# Reading a nanobody interface, one substitution at a time

The target is a protein annotated simply as a toxin, from Cyanobacteriota; the chain shown may be one domain of it. The binder is a nanobody, a single antibody domain that reaches its target mainly through three loops: CDR1, CDR2 and CDR3. Residues are numbered sequentially along each chain as shown, so these are not standard antibody numbers. Structures and binding effects alike are computed, taken from a structure prediction model's own scoring of the interface; nothing here is measured.

Target sequence: MNHFRISKLAEKDLEDIWIYLGQQNEILADQKIAQIFDKFPMLAQFPNMGTKRDELQTGIRSFPVKPYIIFYIQDSASLEIVRIFHQSRDIESQFLNDDM

Starting design: QVQLVESGGGLVQAGGSLRLSCAASGNIRNLGAVGWYRQTPGSQRELVATISSTGGKFAGNTNYVDSVKGRFTISGDNAKNTVYLQMSSLKPEDTAVYYCNLIQYRIGSFPVDDYWGQGTQVTVSS

## The starting design and how it sits

The modelled binder lies across two target helices, one running through E11, L14, E15 and W18, the other from D30 to Q45, and it also reaches the strand residues F4 and I6. The site mixes greasy and acidic side chains.

CDR3 supplies much of the greasy contact. The binder's I103 rests on target F4 and F37, Y105 on I33 and F37, I107 on E15, W18 and I33, F110 on I6 and E11, and V112 on F37. From CDR1, L31 lies against target D30. From CDR2, S52 meets D38 and T54 meets D30. The framework helps too: L47 covers target P41, M42 and Q45, and the side chain of Q44 hydrogen-bonds to the backbone of M1.

In each step below, substitutions are made on the reference, meaning the best design so far. Pause after each one is introduced and guess.

## CDR3 and the neighbouring CDR1 loop

Step 1 makes two substitutions in CDR3, I103→L and F110→W. In the starting design I103 touches target F4 and F37, while F110 touches I6 and E11.

The predicted grip of the I103→L, F110→W variant on the target tightens, and this variant becomes the reference. L103 keeps the same two partners. W110 keeps its own and adds target L14 and F37, plausibly because the larger aromatic ring covers more greasy surface. The two changes arrive together, so neither can claim the gain.

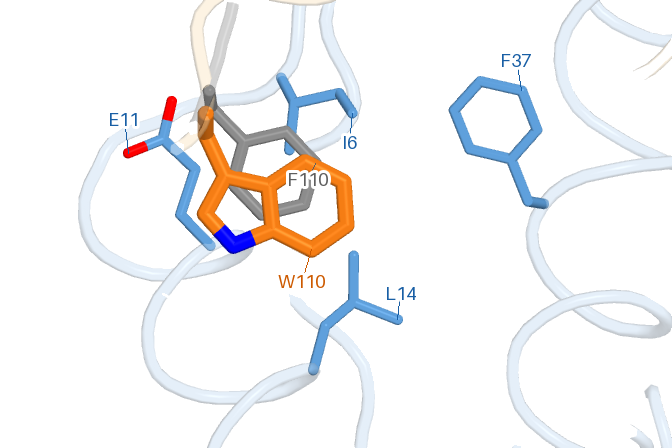
Close-up of F110→W with target residues I6, E11, L14 and F37; the old side chain is gray, the new one orange and the target's residues blue. In every panel, a dashed line is a polar contact in that particular model; the text follows the consensus of the predictions, so the two can differ.

Step 2 turns to CDR1 with L31→Y. In the reference, L31 lies against target D30.

With L31→Y, predicted binding weakens sharply, and the reference stays. The model settles on no reliable placement for Y31, so there are no new contacts to interpret. The bulkier ring may not fit here, but the contacts do not settle the matter.

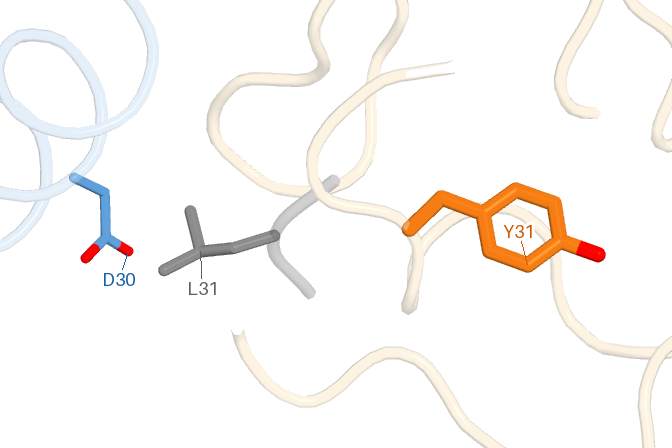
Close-up of L31→Y, laid onto the earlier design's pose, with target residue D30.

Step 3 returns to CDR3 with L103→F. L103 touches target F4 and F37.

The model says L103→F weakens the interface with the target, clearly though not drastically, so L103 is kept. F103 holds on to F37 and gains P41 but loses F4. The likely reason is size: an aromatic ring appears to fill this space less well than leucine does.

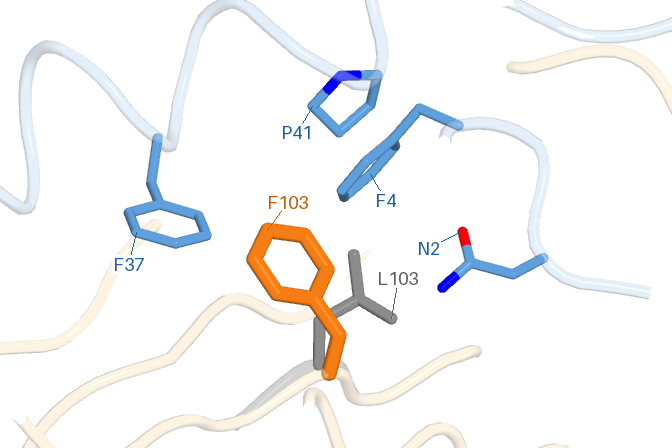
Close-up of L103→F with target residues N2, F4, F37 and P41.

## The CDR2 base and the start of CDR3

Step 4 is T50→K in CDR2. T50 only grazes target D38, an acidic residue, so a lysine might look like a natural partner.

Entry T50→K, predicted effect: strongly unfavorable for binding. The reference is unchanged. K50 has no trustworthy modelled position. Opposite charges alone evidently do not secure a predicted gain; the longer side chain may simply lack room.

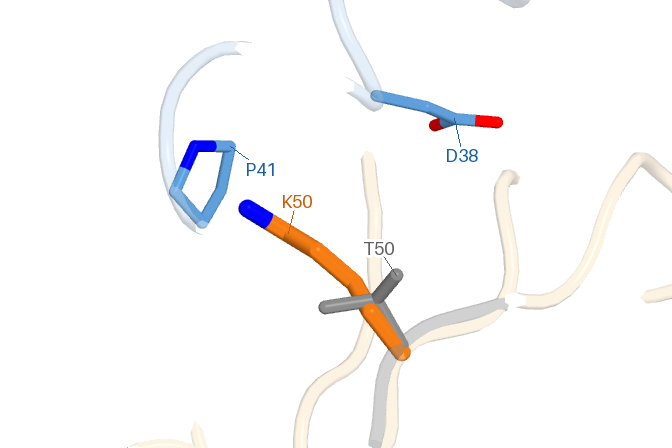
Close-up of T50→K, laid onto the earlier design's pose, with target residues D38 and P41.

Step 5 is L103→P, at the CDR3 position that meets target F4 and F37.

For the L103→P variant, the predicted binding affinity declines sharply, and leucine remains. No dependable pose emerges for P103. Proline is smaller than leucine and stiffens the backbone, either of which could disturb this contact.

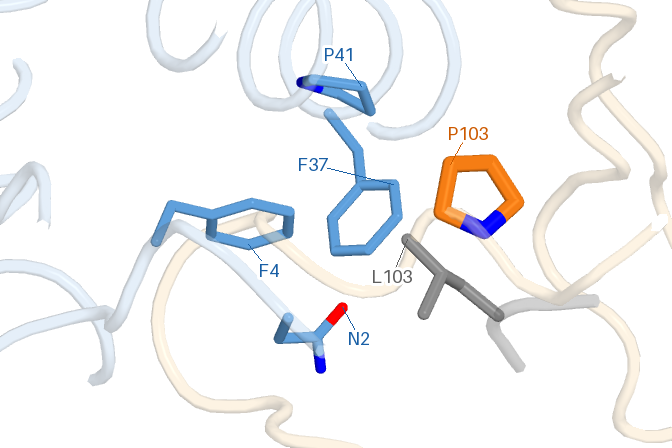
Close-up of L103→P, laid onto the earlier design's pose, with target residues N2, F4, F37 and P41.

## Where CDR1 meets CDR2

Step 6 pairs A33→Y in CDR1 with S52→V in CDR2. In the reference, A33 lightly touches target F37 and D38, and S52 hydrogen-bonds to D38.

The predicted grip of the A33→Y, S52→V variant on the target loosens by a wide margin, and neither change is carried forward. Neither new residue is placed with confidence. Valine cannot make the side-chain hydrogen bond that serine offers D38, and tyrosine is far bulkier than alanine, but the pair cannot be separated.

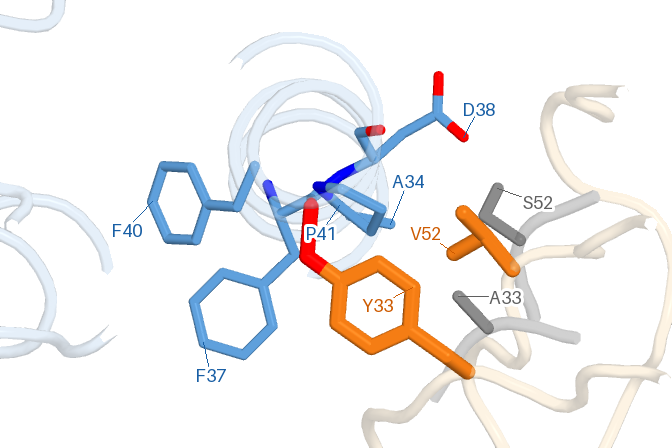
Close-up of A33→Y and S52→V with target residues A34, F37, D38, F40 and P41.

## The middle of CDR3

Step 7 combines L103→W with Y105→I. L103 touches target F4 and F37; Y105 touches I33 and F37.

With L103→W, Y105→I, predicted binding weakens sharply, and the reference stands. W103 shifts to F37 and P41, giving up F4. I105 keeps F37 but loses I33, and the unchanged I107 loses I33 as well. The fall fits this lost greasy contact, though the blame cannot be divided between the two substitutions.

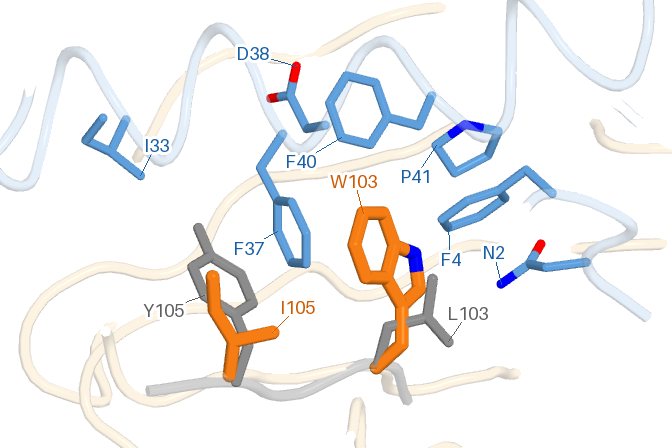
Close-up of L103→W and Y105→I with target residues N2, F4, I33, F37, D38, F40 and P41.

Step 8 is Y105→F alone. Y105 touches target I33 and F37, and the substitution removes only its hydroxyl group.

The model says Y105→F strengthens the interface with the target, and F105 enters the reference. It touches the same I33 and F37. Elsewhere, W110 gains a hydrogen bond to target E15, while V65 loses M42. A plausible reason is that a ring without a polar group is better suited to these two greasy neighbours.

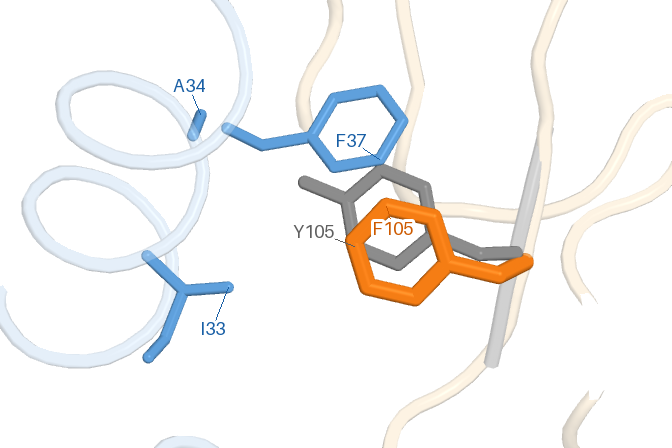
Close-up of Y105→F with target residues I33, A34 and F37.

Step 9 is I107→K. I107 sits against target E15, W18 and I33, a mixture of acidic and greasy partners.

Entry I107→K, predicted effect: strongly unfavorable for binding. I107 stays. The model gives K107 no firm position. The probable cost is placing a charge beside W18 and I33, which the nearby acid E15 does not seem to repay.

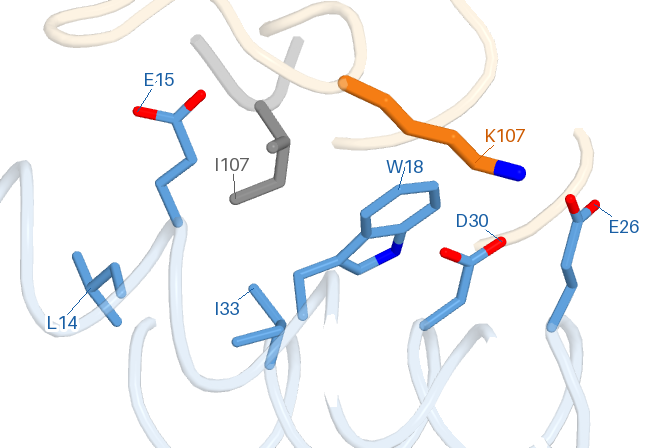
Close-up of I107→K with target residues L14, E15, W18, E26, D30 and I33.

Step 10 trims two side chains at once, L103→V and I107→V. Between them, the old residues cover target F4 and F37 (L103) and E15, W18 and I33 (I107).

For the L103→V, I107→V variant, the predicted binding affinity declines sharply, and both original residues are kept. Neither valine has a reliable pose. Both remain greasy but are smaller, so lost coverage is a reasonable guess, with the share of each unknown.

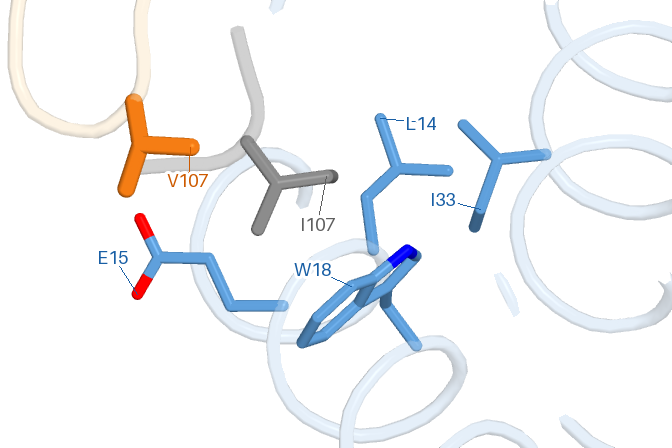
Close-up of I107→V, laid onto the earlier design's pose, with target residues L14, E15, W18 and I33.

## The CDR2 tip

Step 11 is T54→I. T54 touches target D30.

The predicted grip of the T54→I variant on the target neither tightens nor loosens appreciably, so the reference keeps T54. I54 leaves D30 for Q31 and A34, and nearby S52 now hydrogen-bonds to D38 instead of merely resting on it. One set of contacts seems to be exchanged for another of similar worth.

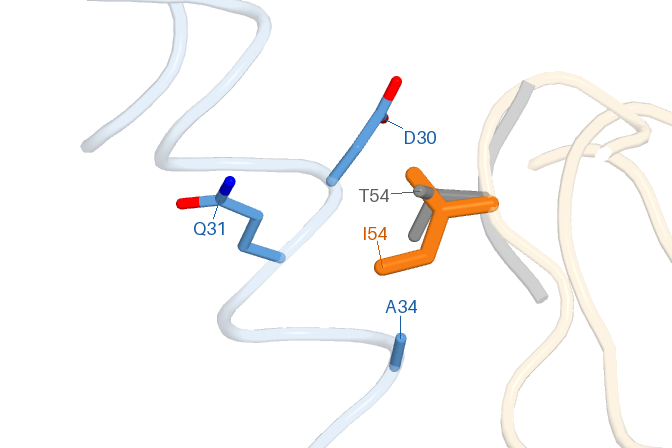
Close-up of T54→I with target residues D30, Q31 and A34.

Step 12 is S53→P, next door. S53 makes only slight contact with target A34.

With S53→P, predicted binding weakens sharply, and serine is retained. P53 is not confidently placed. Since S53 touches so little, lost contact is a poor explanation; proline's restriction of the loop backbone is a likelier one.

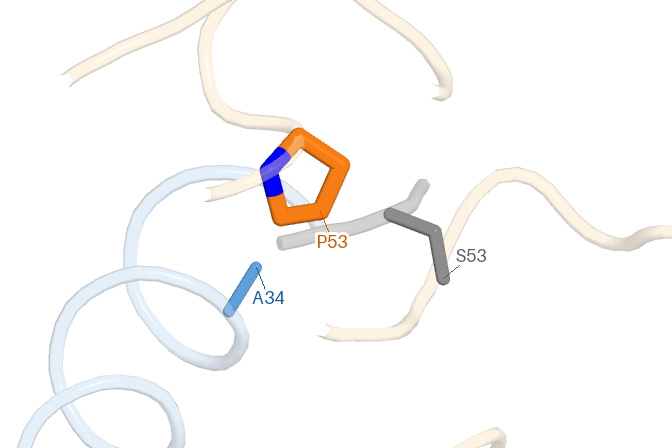
Close-up of S53→P with target residue A34.

## CDR1 and CDR3 around the helices

Step 13 is G32→Y in CDR1. G32, which has no side chain, comes only slightly into contact with target F37.

The model says G32→Y weakens the interface with the target, and severely; glycine stays. Y32 has no convincing pose. A large ring probably needs space that this close approach does not leave.

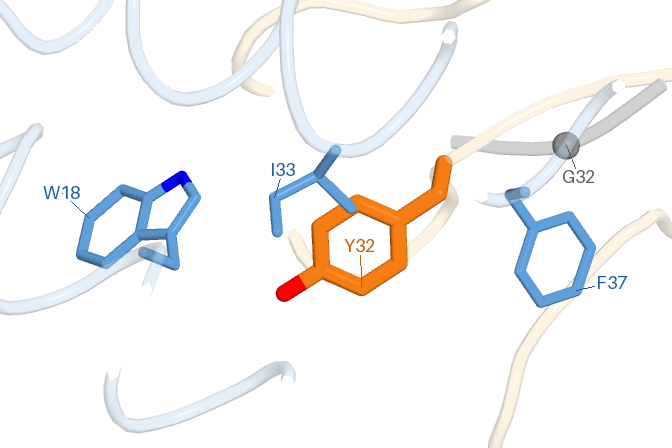
Close-up of G32→Y with target residues W18, I33 and F37.

Step 14 pairs G108→R with D114→L in CDR3. G108 lightly meets target E15, and D114 lightly meets H3.

Entry G108→R, D114→L, predicted effect: strongly unfavorable for binding. Neither substitution is kept, and neither new side chain is reliably positioned. Arginine's charge is opposite to that of E15, yet the pair still fails in the model. The contacts do not show which change matters more.

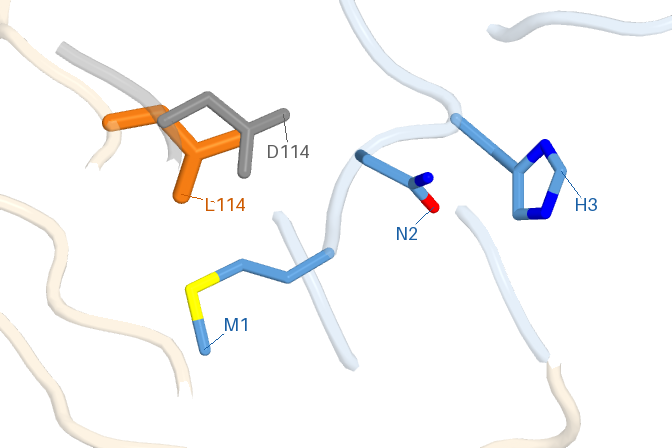
Close-up of D114→L with target residues M1, N2 and H3.

Step 15 tries L103→F again, now in a reference that carries F105. L103 still touches target F4 and F37.

For the L103→F variant, the predicted binding affinity declines sharply, a larger drop than in the earlier background, and L103 stays. This time F103 keeps F4 and F37 and adds P41, while V65 regains M42. But A33 loses F37 and I107 loses I33. The bulkier ring may be gaining its own contacts at its neighbours' expense.

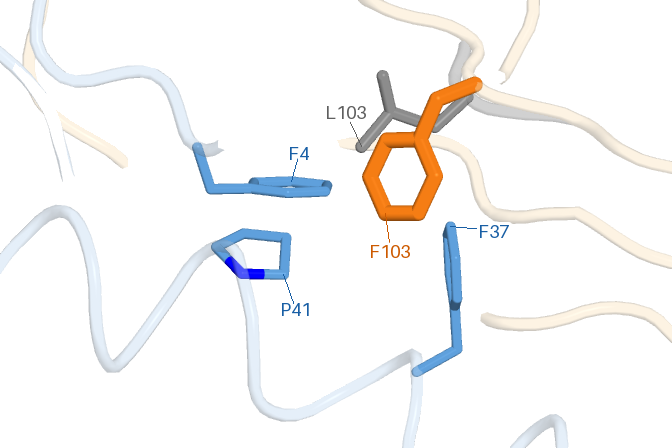
Close-up of L103→F with target residues F4, F37 and P41.

Step 16 pairs G108→T with W110→Y. G108 grazes target E15; W110 rests on E11 and L14 and hydrogen-bonds to E15.

The predicted grip of the G108→T, W110→Y variant on the target loosens greatly, and the reference is unchanged. Neither new residue has a dependable pose. Tyrosine's smaller ring may cover less of the helix, but the change at G108 could equally be responsible.

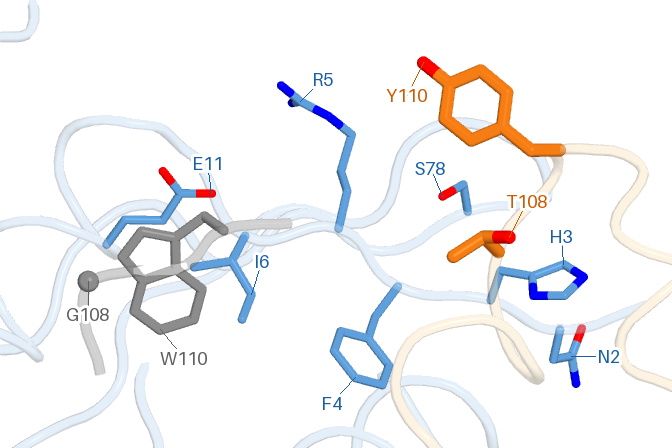
Close-up of W110→Y and G108→T, laid onto the earlier design's pose, with target residues N2, H3, F4, R5, I6, E11 and S78.

Step 17 is A33→V in CDR1. A33 touches target F37.

With A33→V, predicted binding improves, and V33 joins the reference. It keeps F37 and adds contact with D38. The likely reason is modest: a slightly larger greasy side chain covers more of F37 without demanding much room.

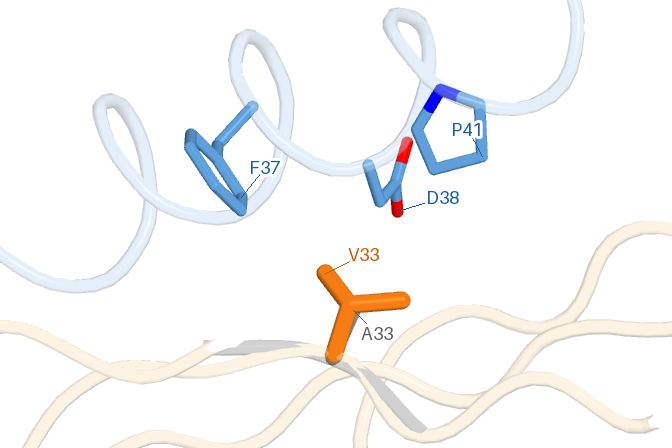
Close-up of A33→V with target residues F37, D38 and P41.

## The finished interface

The overall best design is the one from step 17. It carries I103→L, F110→W, Y105→F and A33→V, and its predicted binding is far better than that of the starting design.

Final design: QVQLVESGGGLVQAGGSLRLSCAASGNIRNLGVVGWYRQTPGSQRELVATISSTGGKFAGNTNYVDSVKGRFTISGDNAKNTVYLQMSSLKPEDTAVYYCNLLQFRIGSWPVDDYWGQGTQVTVSS

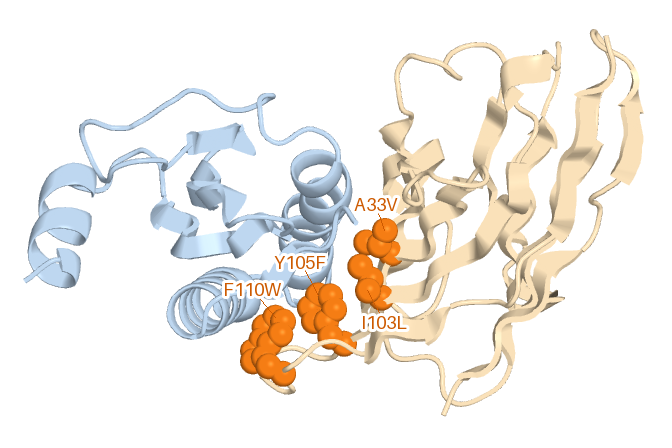
The whole final complex, with the target in pale blue, the binder in pale orange and the side chains that differ from the start as orange spheres.

## What this target wants from a binder

The predictions favor a greasy CDR3 fitted closely to the two helices. At 103, leucine against target F4 and F37 is preferred: phenylalanine and proline each fare worse alone, while valine and tryptophan fail only in combinations. At 105, phenylalanine is favored over tyrosine beside I33 and F37. At 107, isoleucine suits E15, W18 and I33; lysine is clearly disfavored, and valine remains unseparated from its partner change. At 110, tryptophan is part of the best design, but its own contribution is never isolated.

In CDR1, position 33 favors a small greasy residue, with valine ahead of alanine. Leucine at 31 and glycine at 32 are best left alone, since tyrosine is predicted to be costly at either. In CDR2, the predictions favor keeping T50 and S53, while position 54 accepts threonine or isoleucine about equally. Caution also favors keeping S52, G108 and D114, although they were changed only alongside other residues.

The broader lesson is to match size before chasing charge. The predictions advise against bulky side chains in tight spots, proline at 53 or 103, and lysine placed near an acid on the strength of its charge alone.